Scientist: The target is a Pseudomonas type II and III secretion system protein, with this sequence: MRWKIALLLLASASAASVQAADLKFSSAVDFTKMEVLLKDDQGANPDLVHLSVALAPAATERARAISLEALGQPLNLSINGQHISTGTVRSELGGELRITMSRSVAKRLLPTLID

The starting nanobody, numbered sequentially along its chain, is: QVQLQESGGGLVAAGGSLRLSCAASGNIFSIFYAGWYRQAPGKERELVASIFSDGSTNYADSVKGRFTISRDNAKNTVYLAMASLKPEDTAVYYCAALLNVIDGDNGLIYNDDWYWGQGTQVTVSS

Predicted starting complex, target first:
Amino acid sequence: MRWKIALLLLASASAASVQAADLKFSSAVDFTKMEVLLKDDQGANPDLVHLSVALAPAATERARAISLEALGQPLNLSINGQHISTGTVRSELGGELRITMSRSVAKRLLPTLID
Amino acid sequence: QVQLQESGGGLVAAGGSLRLSCAASGNIFSIFYAGWYRQAPGKERELVASIFSDGSTNYADSVKGRFTISRDNAKNTVYLAMASLKPEDTAVYYCAALLNVIDGDNGLIYNDDWYWGQGTQVTVSS
Repeated sequence: MRWKIALLLLASASAASVQAADLKFSSAVDFTKMEVLLKDDQGANPDLVHLSVALAPAATERARAISLEALGQPLNLSINGQHISTGTVRSELGGELRITMSRSVAKRLLPTLID
Repeated sequence: QVQLQESGGGLVAAGGSLRLSCAASGNIFSIFYAGWYRQAPGKERELVASIFSDGSTNYADSVKGRFTISRDNAKNTVYLAMASLKPEDTAVYYCAALLNVIDGDNGLIYNDDWYWGQGTQVTVSS
């Protein structure tokens, strides 16, 4: 009986290993520069929105450390409490980022960037 | 590396149907965006239909109500169901995708590595 309970705890630990890591930014604190490309009729899909940011030094180190630990694994990105996307980390992040998003995500995110 | 392969093209009579498939192979993480594009001789390539990882879709006005884009994430495959085909739908159809990857070497957080298939011919006879 106790061994079956211990097995359930091991299964819970295994389930935790499938959870994506989180990288959360606050634009007011973490971004020192922001640029948005809202429309590019020359692009492959004009409905894509691109946010380019420069990170403050503390945010750069946080992004680097989190992404390095998550190499080869999924990473959830959120900005100002808005979920942006989940991507698999190919290499660790630096201090300048370009974030591609759908118009739907951009409609939720962009108003928060001006506050 | 990552490859996209289209299939399902061919010759069909006007009013007919075809289903195109785009299978992604190689070191695949997941697909953020996929789109079907077409190019007729002497014309620029145009977006026909697109689908995002959240399931949202967009269609060119010329195909709305006739074409349906869908995806099977388990197979990394995107489909274009084409119905009520017209001679003006004659073109080479390409699939394109952006993957859900974070690539710190290029400062890309998501989805700036475009992958393109080699194309499949669709010919609609009148």

Colleague: All structures and binding outcomes here are computer predictions, based on how a model rates the interface, and none is measured.

Scientist: The first step is S50A+I102V. Binder S50 in CDR2 grazes target N45. Binder I102 in CDR3 sits against target L75, G87, V89 and L93, with backbone hydrogen bonds to T88 and R90. What happens?

Colleague: The pair is predicted to weaken binding, and the start remains the running best. The variant has no reliable placement on the target. Losing a hydroxyl or trimming a hydrophobic contact could each be responsible.

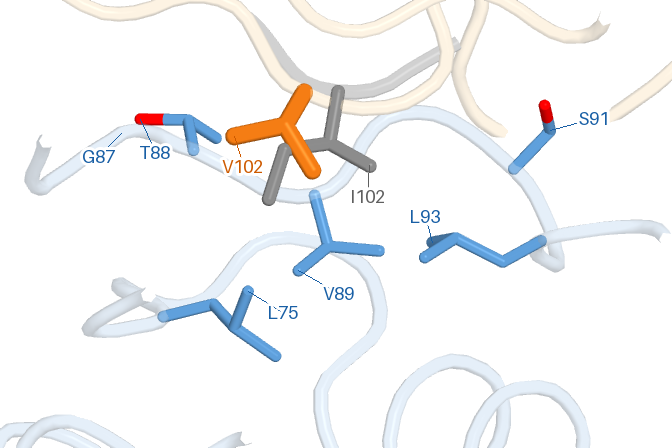
I102V near target L75, V89 and L93, with the old side chain in gray, the new one in orange and target residues in blue. Dashes in these pictures mark polar contacts in a single prediction; some don't hold up in repeat predictions, and the text doesn't count them.

Scientist: What about S50R+I102V, with arginine replacing the serine beside target N45?

Colleague: That ranks lower too, again without a dependable pose. Arginine may crowd the site, but both variants share I102V, so the effects cannot be separated.

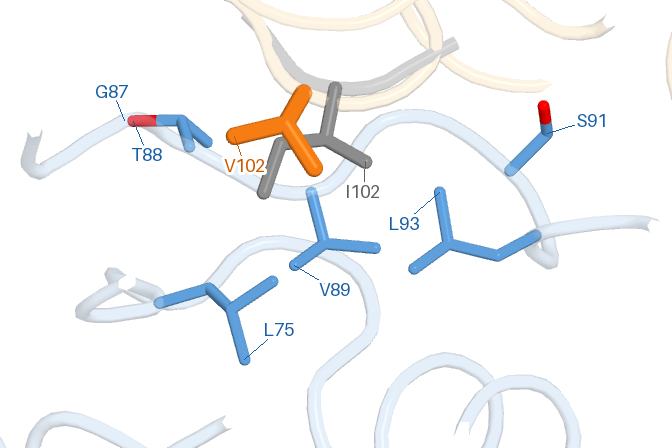
I102V with target L75, G87, V89 and L93.

Scientist: Binder V101 in CDR3 rests against target R90. How does V101T fare?

Colleague: It is a large predicted loss. Threonine keeps valine's shape while trading a methyl for a hydroxyl, and with the pose uncertain, no contact explains why so small a change costs so much here.

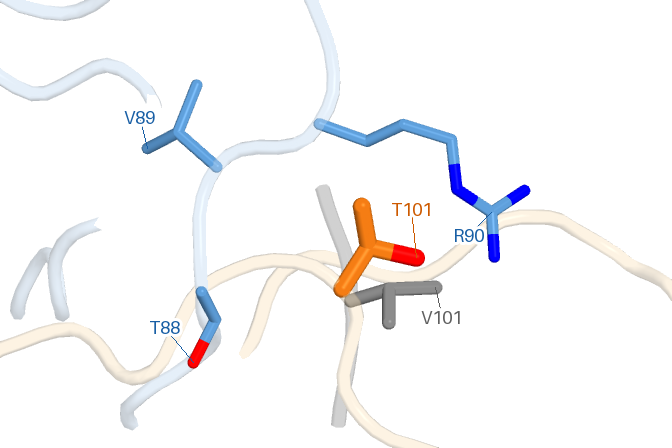
V101T laid onto the earlier design's pose, near target T88, V89 and R90.

Scientist: And V101F, putting an aromatic ring by target R90?

Colleague: That is predicted to destabilize the complex greatly. Rings can stack on arginine, but no trustworthy arrangement emerges. Perhaps this one is too bulky for the spot.

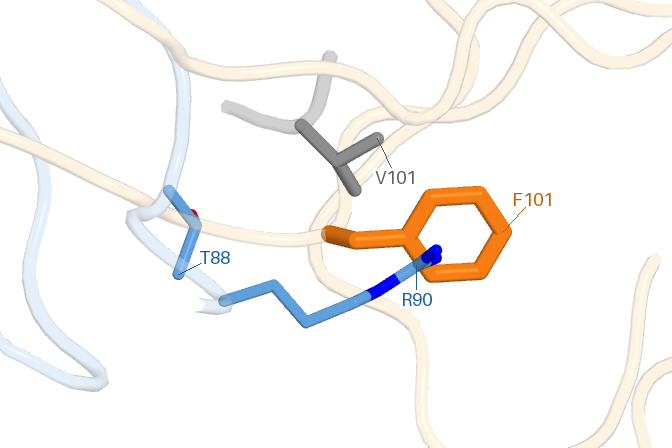
V101F laid onto the earlier design's pose, beside target T88 and R90.

Scientist: Next is F32W+G107Y+Y110F. Binder F32 in CDR1 contacts target T100 and M101. In CDR3, G107 pairs its backbone with target R98, and Y110 brushes target R98 and T100.

Colleague: Together they are predicted to be neutral, so the running best stands. W32 adds target L48 to its contacts, Y107 keeps the backbone bond and reaches target E96, and F110 meets target S85. The extra contact apparently brings no net benefit.

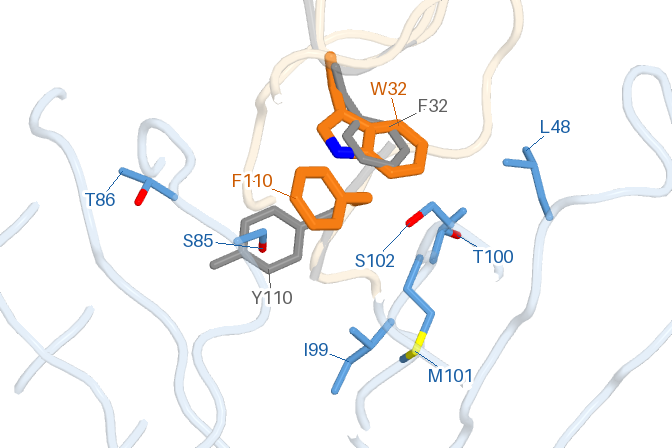
Y110F and F32W with target L48, S85, T100 and M101.

Scientist: Binder N58 in CDR2 makes only slight contact with target D47. Does N58K help?

Colleague: It ranks far lower. Lysine near aspartate suggests a salt bridge, but the model cannot place this variant with confidence, so the cause stays open.

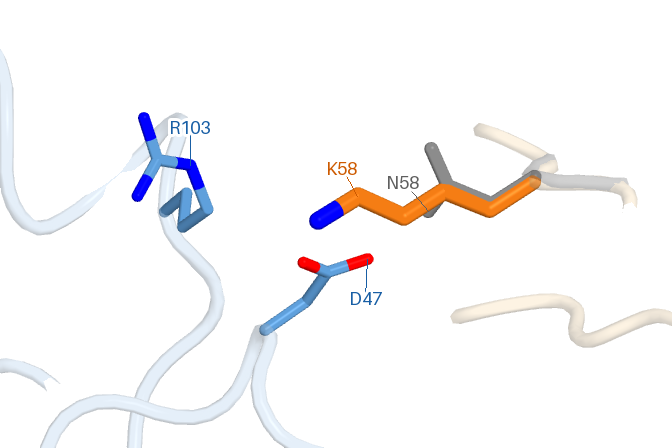
N58K laid onto the earlier design's pose, with target D47 and R103.

Scientist: Take F52N+N58R+I102L. Binder F52 in CDR2 lies against target L48 and S102, N58 is near target D47, and I102 fills the patch around target V89.

Colleague: The combination is predicted to be deleterious, and its pose is unresolved. It removes an aromatic contact, reshapes a hydrophobic one and again puts a positive charge at binder position 58. Any of these might hurt.

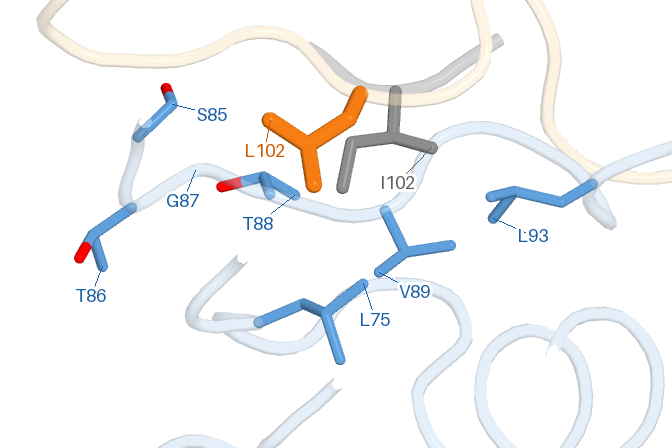
I102L among target L75, G87, V89 and L93.

Scientist: Now I102V+N106G+L108F, all in CDR3. Binder I102 touches target L75 and its neighbors, N106 has no lasting contact, and L108 leans on target R98.

Colleague: This is predicted to strengthen binding and becomes the running best. V102 keeps its backbone bonds but gives up target L75, while G106 only skims target R98. F108 settles against target L75, L77 and I99 and forms backbone bonds with R98 and T100. Binder I109 loses its backbone pairing with target R98 and meets T100, and binder D105 loses its bond to target S91.

The loop seems to shift, with glycine perhaps easing the turn and the smaller valine leaving room for the ring among hydrophobic residues. No single swap can take the credit.

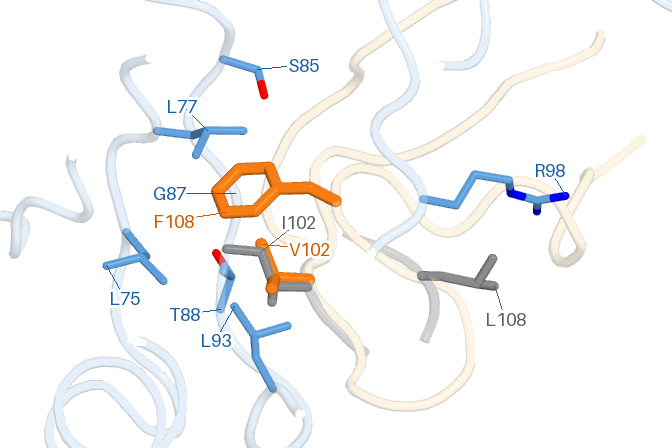
I102V and L108F with target L75, L77, L93 and R98.

Scientist: In that design, binder Y110 lies against target R90. What does Y110P do?

Colleague: It is a predicted gain, carried forward as the running best. P110 has no persistent target contact, but the backbone of binder D105 gains a hydrogen bond to target R98. Proline restricts the backbone, so it may hold CDR3 in a shape that suits the target.

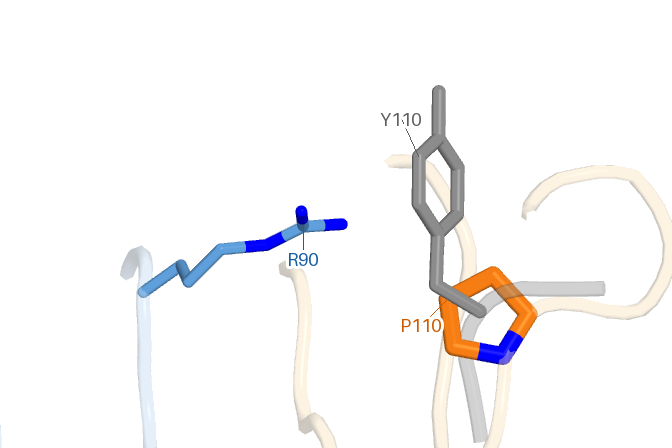
Y110P beside target R90.

Scientist: Binder V101 still rests on target R90. How about V101D?

Colleague: It is predicted to weaken binding. D101 does form a salt bridge with target R90, but binder D103 and D113 lose theirs. The new carboxylate probably competes for an arginine that already has partners, and a new hydrogen bond from binder D54 to target S104 does not compensate.

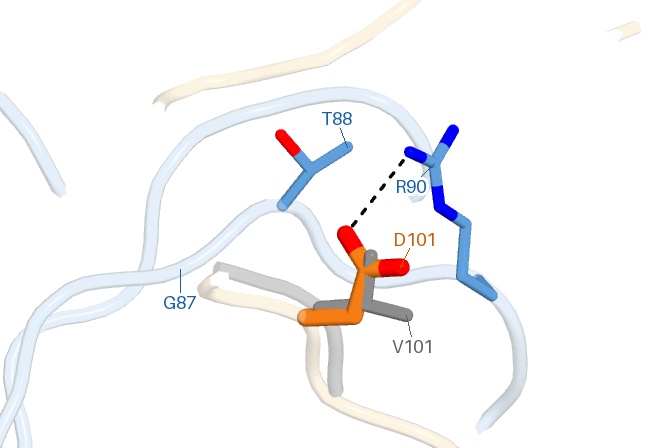
V101D with target G87, T88 and R90.

Scientist: Binder N100 in CDR3 touches target T86 and pairs its backbone with target T88. What comes of N100T?

Colleague: A large predicted loss. The threonine retains both contacts and adds target G87, yet binder W114 comes away from target A44 and L48. Branching close to the backbone may alter how CDR3 sits, with costs elsewhere.

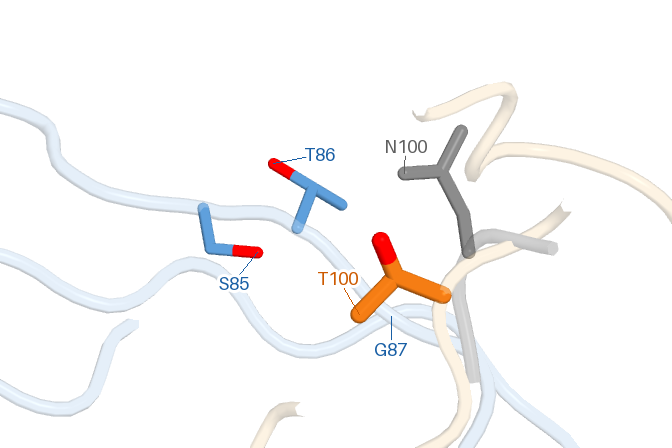
N100T next to target S85, T86 and G87.

Scientist: Then S50V, where the binder's serine lightly touches target N45 and D47?

Colleague: That is predicted to be strongly deleterious. V50 makes no stable contact, binder Y37 in the framework loses its hydrogen bond and packing with target A44, and binder W114 leaves target L48, although binder F32 reaches it. A small polar residue seems to suit this polar target loop better.

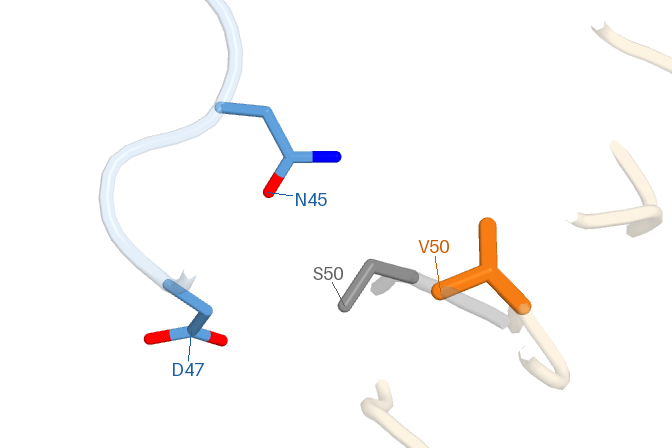
S50V near target N45 and D47.

Scientist: Consider F29A+N100T. Binder F29 in CDR1 has no consistent contact in the running best, and N100 lies by target T86 and T88.

Colleague: The pair ranks far lower, as N100T does alone. A29 grazes target P74 and T86, the threonine again adds target G87, and binder S30 bonds to target T88. However, binder Y33 loses target N45, and Y37 loses its bond to target A44. The nanobody may be tilting away from that loop.

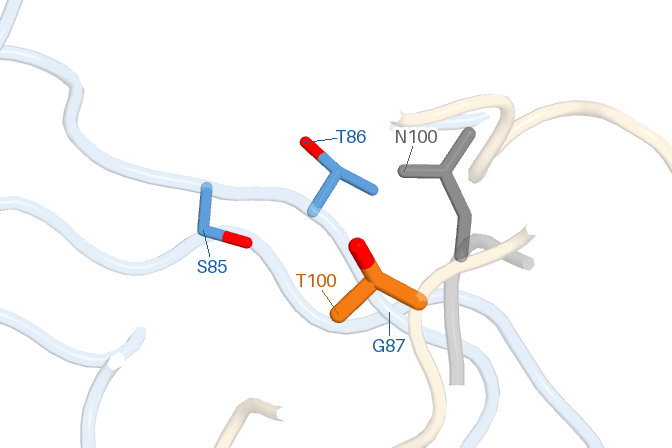
N100T with target S85, T86 and G87.

Scientist: And F29A+N100T+I109T? The added swap replaces a CDR3 isoleucine that touches target S85 and T100 and bonds to T100 through its backbone.

Colleague: It is predicted to destabilize the complex, though less severely. T109 moves against target R98, A29 meets target P74, and binder N27 and S30 bond to target T88. The hydrogen bonds to target N45 and A44 are still missing. I109T may soften the damage in this setting, but the running best stays.

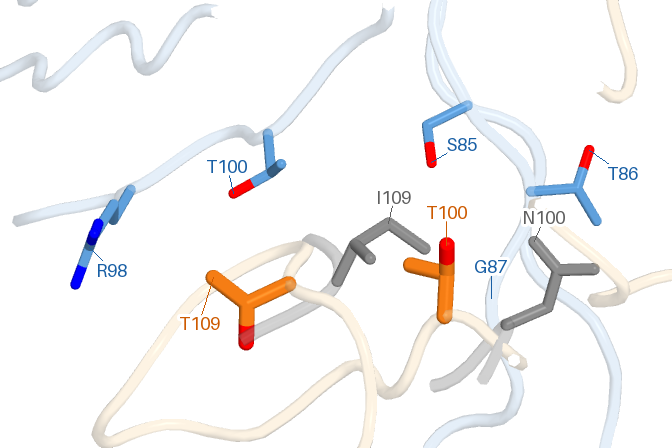
N100T and I109T with target T86, G87, R98 and T100.

Scientist: What of F32G+Y33W+D54G? In CDR1, binder F32 contacts target M101, and Y33 both touches and hydrogen-bonds to target N45. D54 in CDR2 brushes target S102.

Colleague: Predicted binding weakens sharply, and no convincing pose remains. The glycines remove side chains and may loosen both loops, while tryptophan adds bulk by target N45. Their individual effects are unknown.

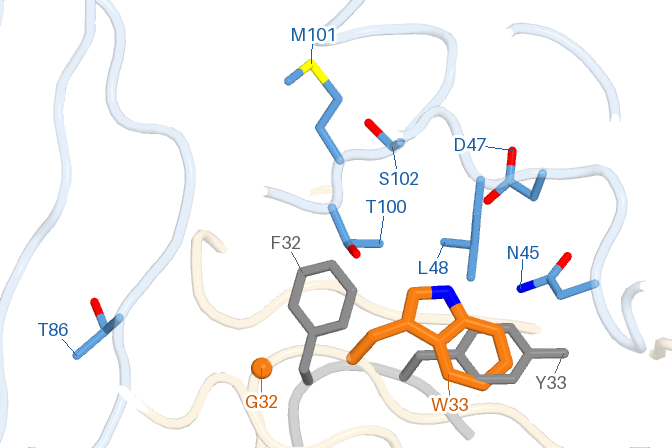
Y33W and F32G with target N45, L48, M101 and S102.

Scientist: Binder N111 in CDR3 sits against target H50. What does N111S change?

Colleague: It brings a large predicted loss. S111 leaves target H50 and only skims R90. Binder S30 and N100 gain bonds to the backbone of target T86, while binder Y33 and Y37 lose theirs to target N45 and A44. The asparagine may help keep the nanobody oriented toward that loop.

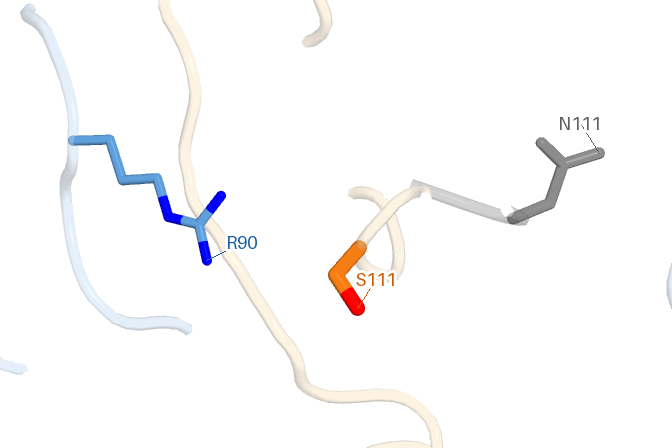
N111S near target R90, with the old binder laid onto the new pose.

Scientist: Back at binder V101, against target R90, how does V101K do?

Colleague: It is predicted to be neutral and is not kept. K101 lies along target R90 despite their like charges, and binder D113 loses its salt bridge there. Binder F52 gains contact with target D47, and N111 hydrogen-bonds to target H50, which may offset the cost.

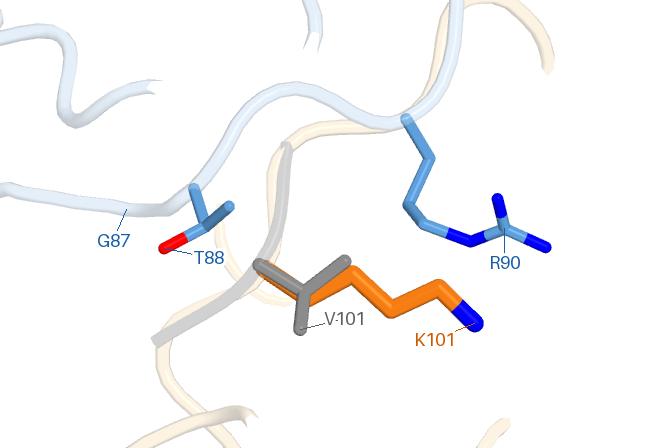
V101K with target G87, T88 and R90.

Scientist: Now Y33I+V101T. Binder Y33 contacts and hydrogen-bonds to target N45, and V101 rests on target R90.

Colleague: This is predicted to stabilize the complex and becomes the running best. I33 touches target N45 without the hydrogen bond, and T101 stays against target R90. Binder L47 in the framework now meets target P46, and F52 reaches target D47. The smaller residue at binder position 33 may let that target loop nestle closer. V101T alone is a large predicted loss in the starting design, so its effect may depend on its surroundings, or Y33I may outweigh it.

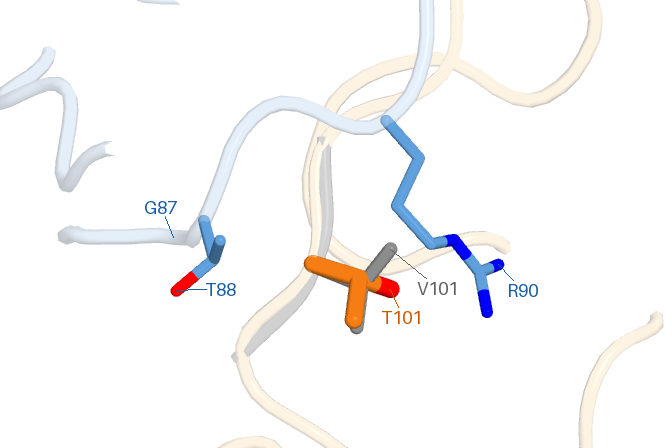
V101T beside target G87, T88 and R90.

Scientist: Which design is best overall?

Colleague: That one, carrying Y33I+V101T+I102V+N106G+L108F+Y110P. It ranks far higher than the start, and its predicted interface is confident. Its sequence is: QVQLQESGGGLVAAGGSLRLSCAASGNIFSIFIAGWYRQAPGKERELVASIFSDGSTNYADSVKGRFTISRDNAKNTVYLAMASLKPEDTAVYYCAALLNTVDGDGGFIPNDDWYWGQGTQVTVSS

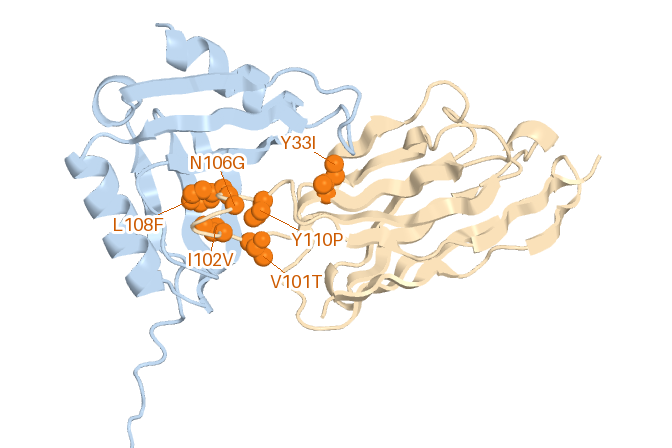
The whole final complex, with the target in pale blue, the binder in pale orange and side chains that differ from the start as orange spheres.

Scientist: So what does this target want from a binder?

Colleague: The predictions favor a CDR3 that pairs its backbone with the target's strands, through binder N100 and V102 around target T88, and through binder F108 at target R98 and T100. They favor a compact hydrophobic residue at binder position 102 together with an aromatic one at 108, covering target L75, L77, V89, L93 and I99. Glycine at 106 and proline at 110 probably support that shape, and binder D103 and D113 supply the negative charge for target R90.

The other anchor is the target stretch from A44 to L48, held by binder F32, I33, Y37, L47, F52, N58 and W114. There, the predictions favor aromatic and aliphatic packing, the hydrogen bond from Y37, and small polar residues at binder positions 50 and 58.

They argue against aspartate or phenylalanine at binder position 101, positive charge at 58, valine at 50, and replacing binder N100 with threonine or N111 with serine. Above all, avoid gaining a local contact at the expense of the hold around target A44, a trade that recurs among the predicted losses.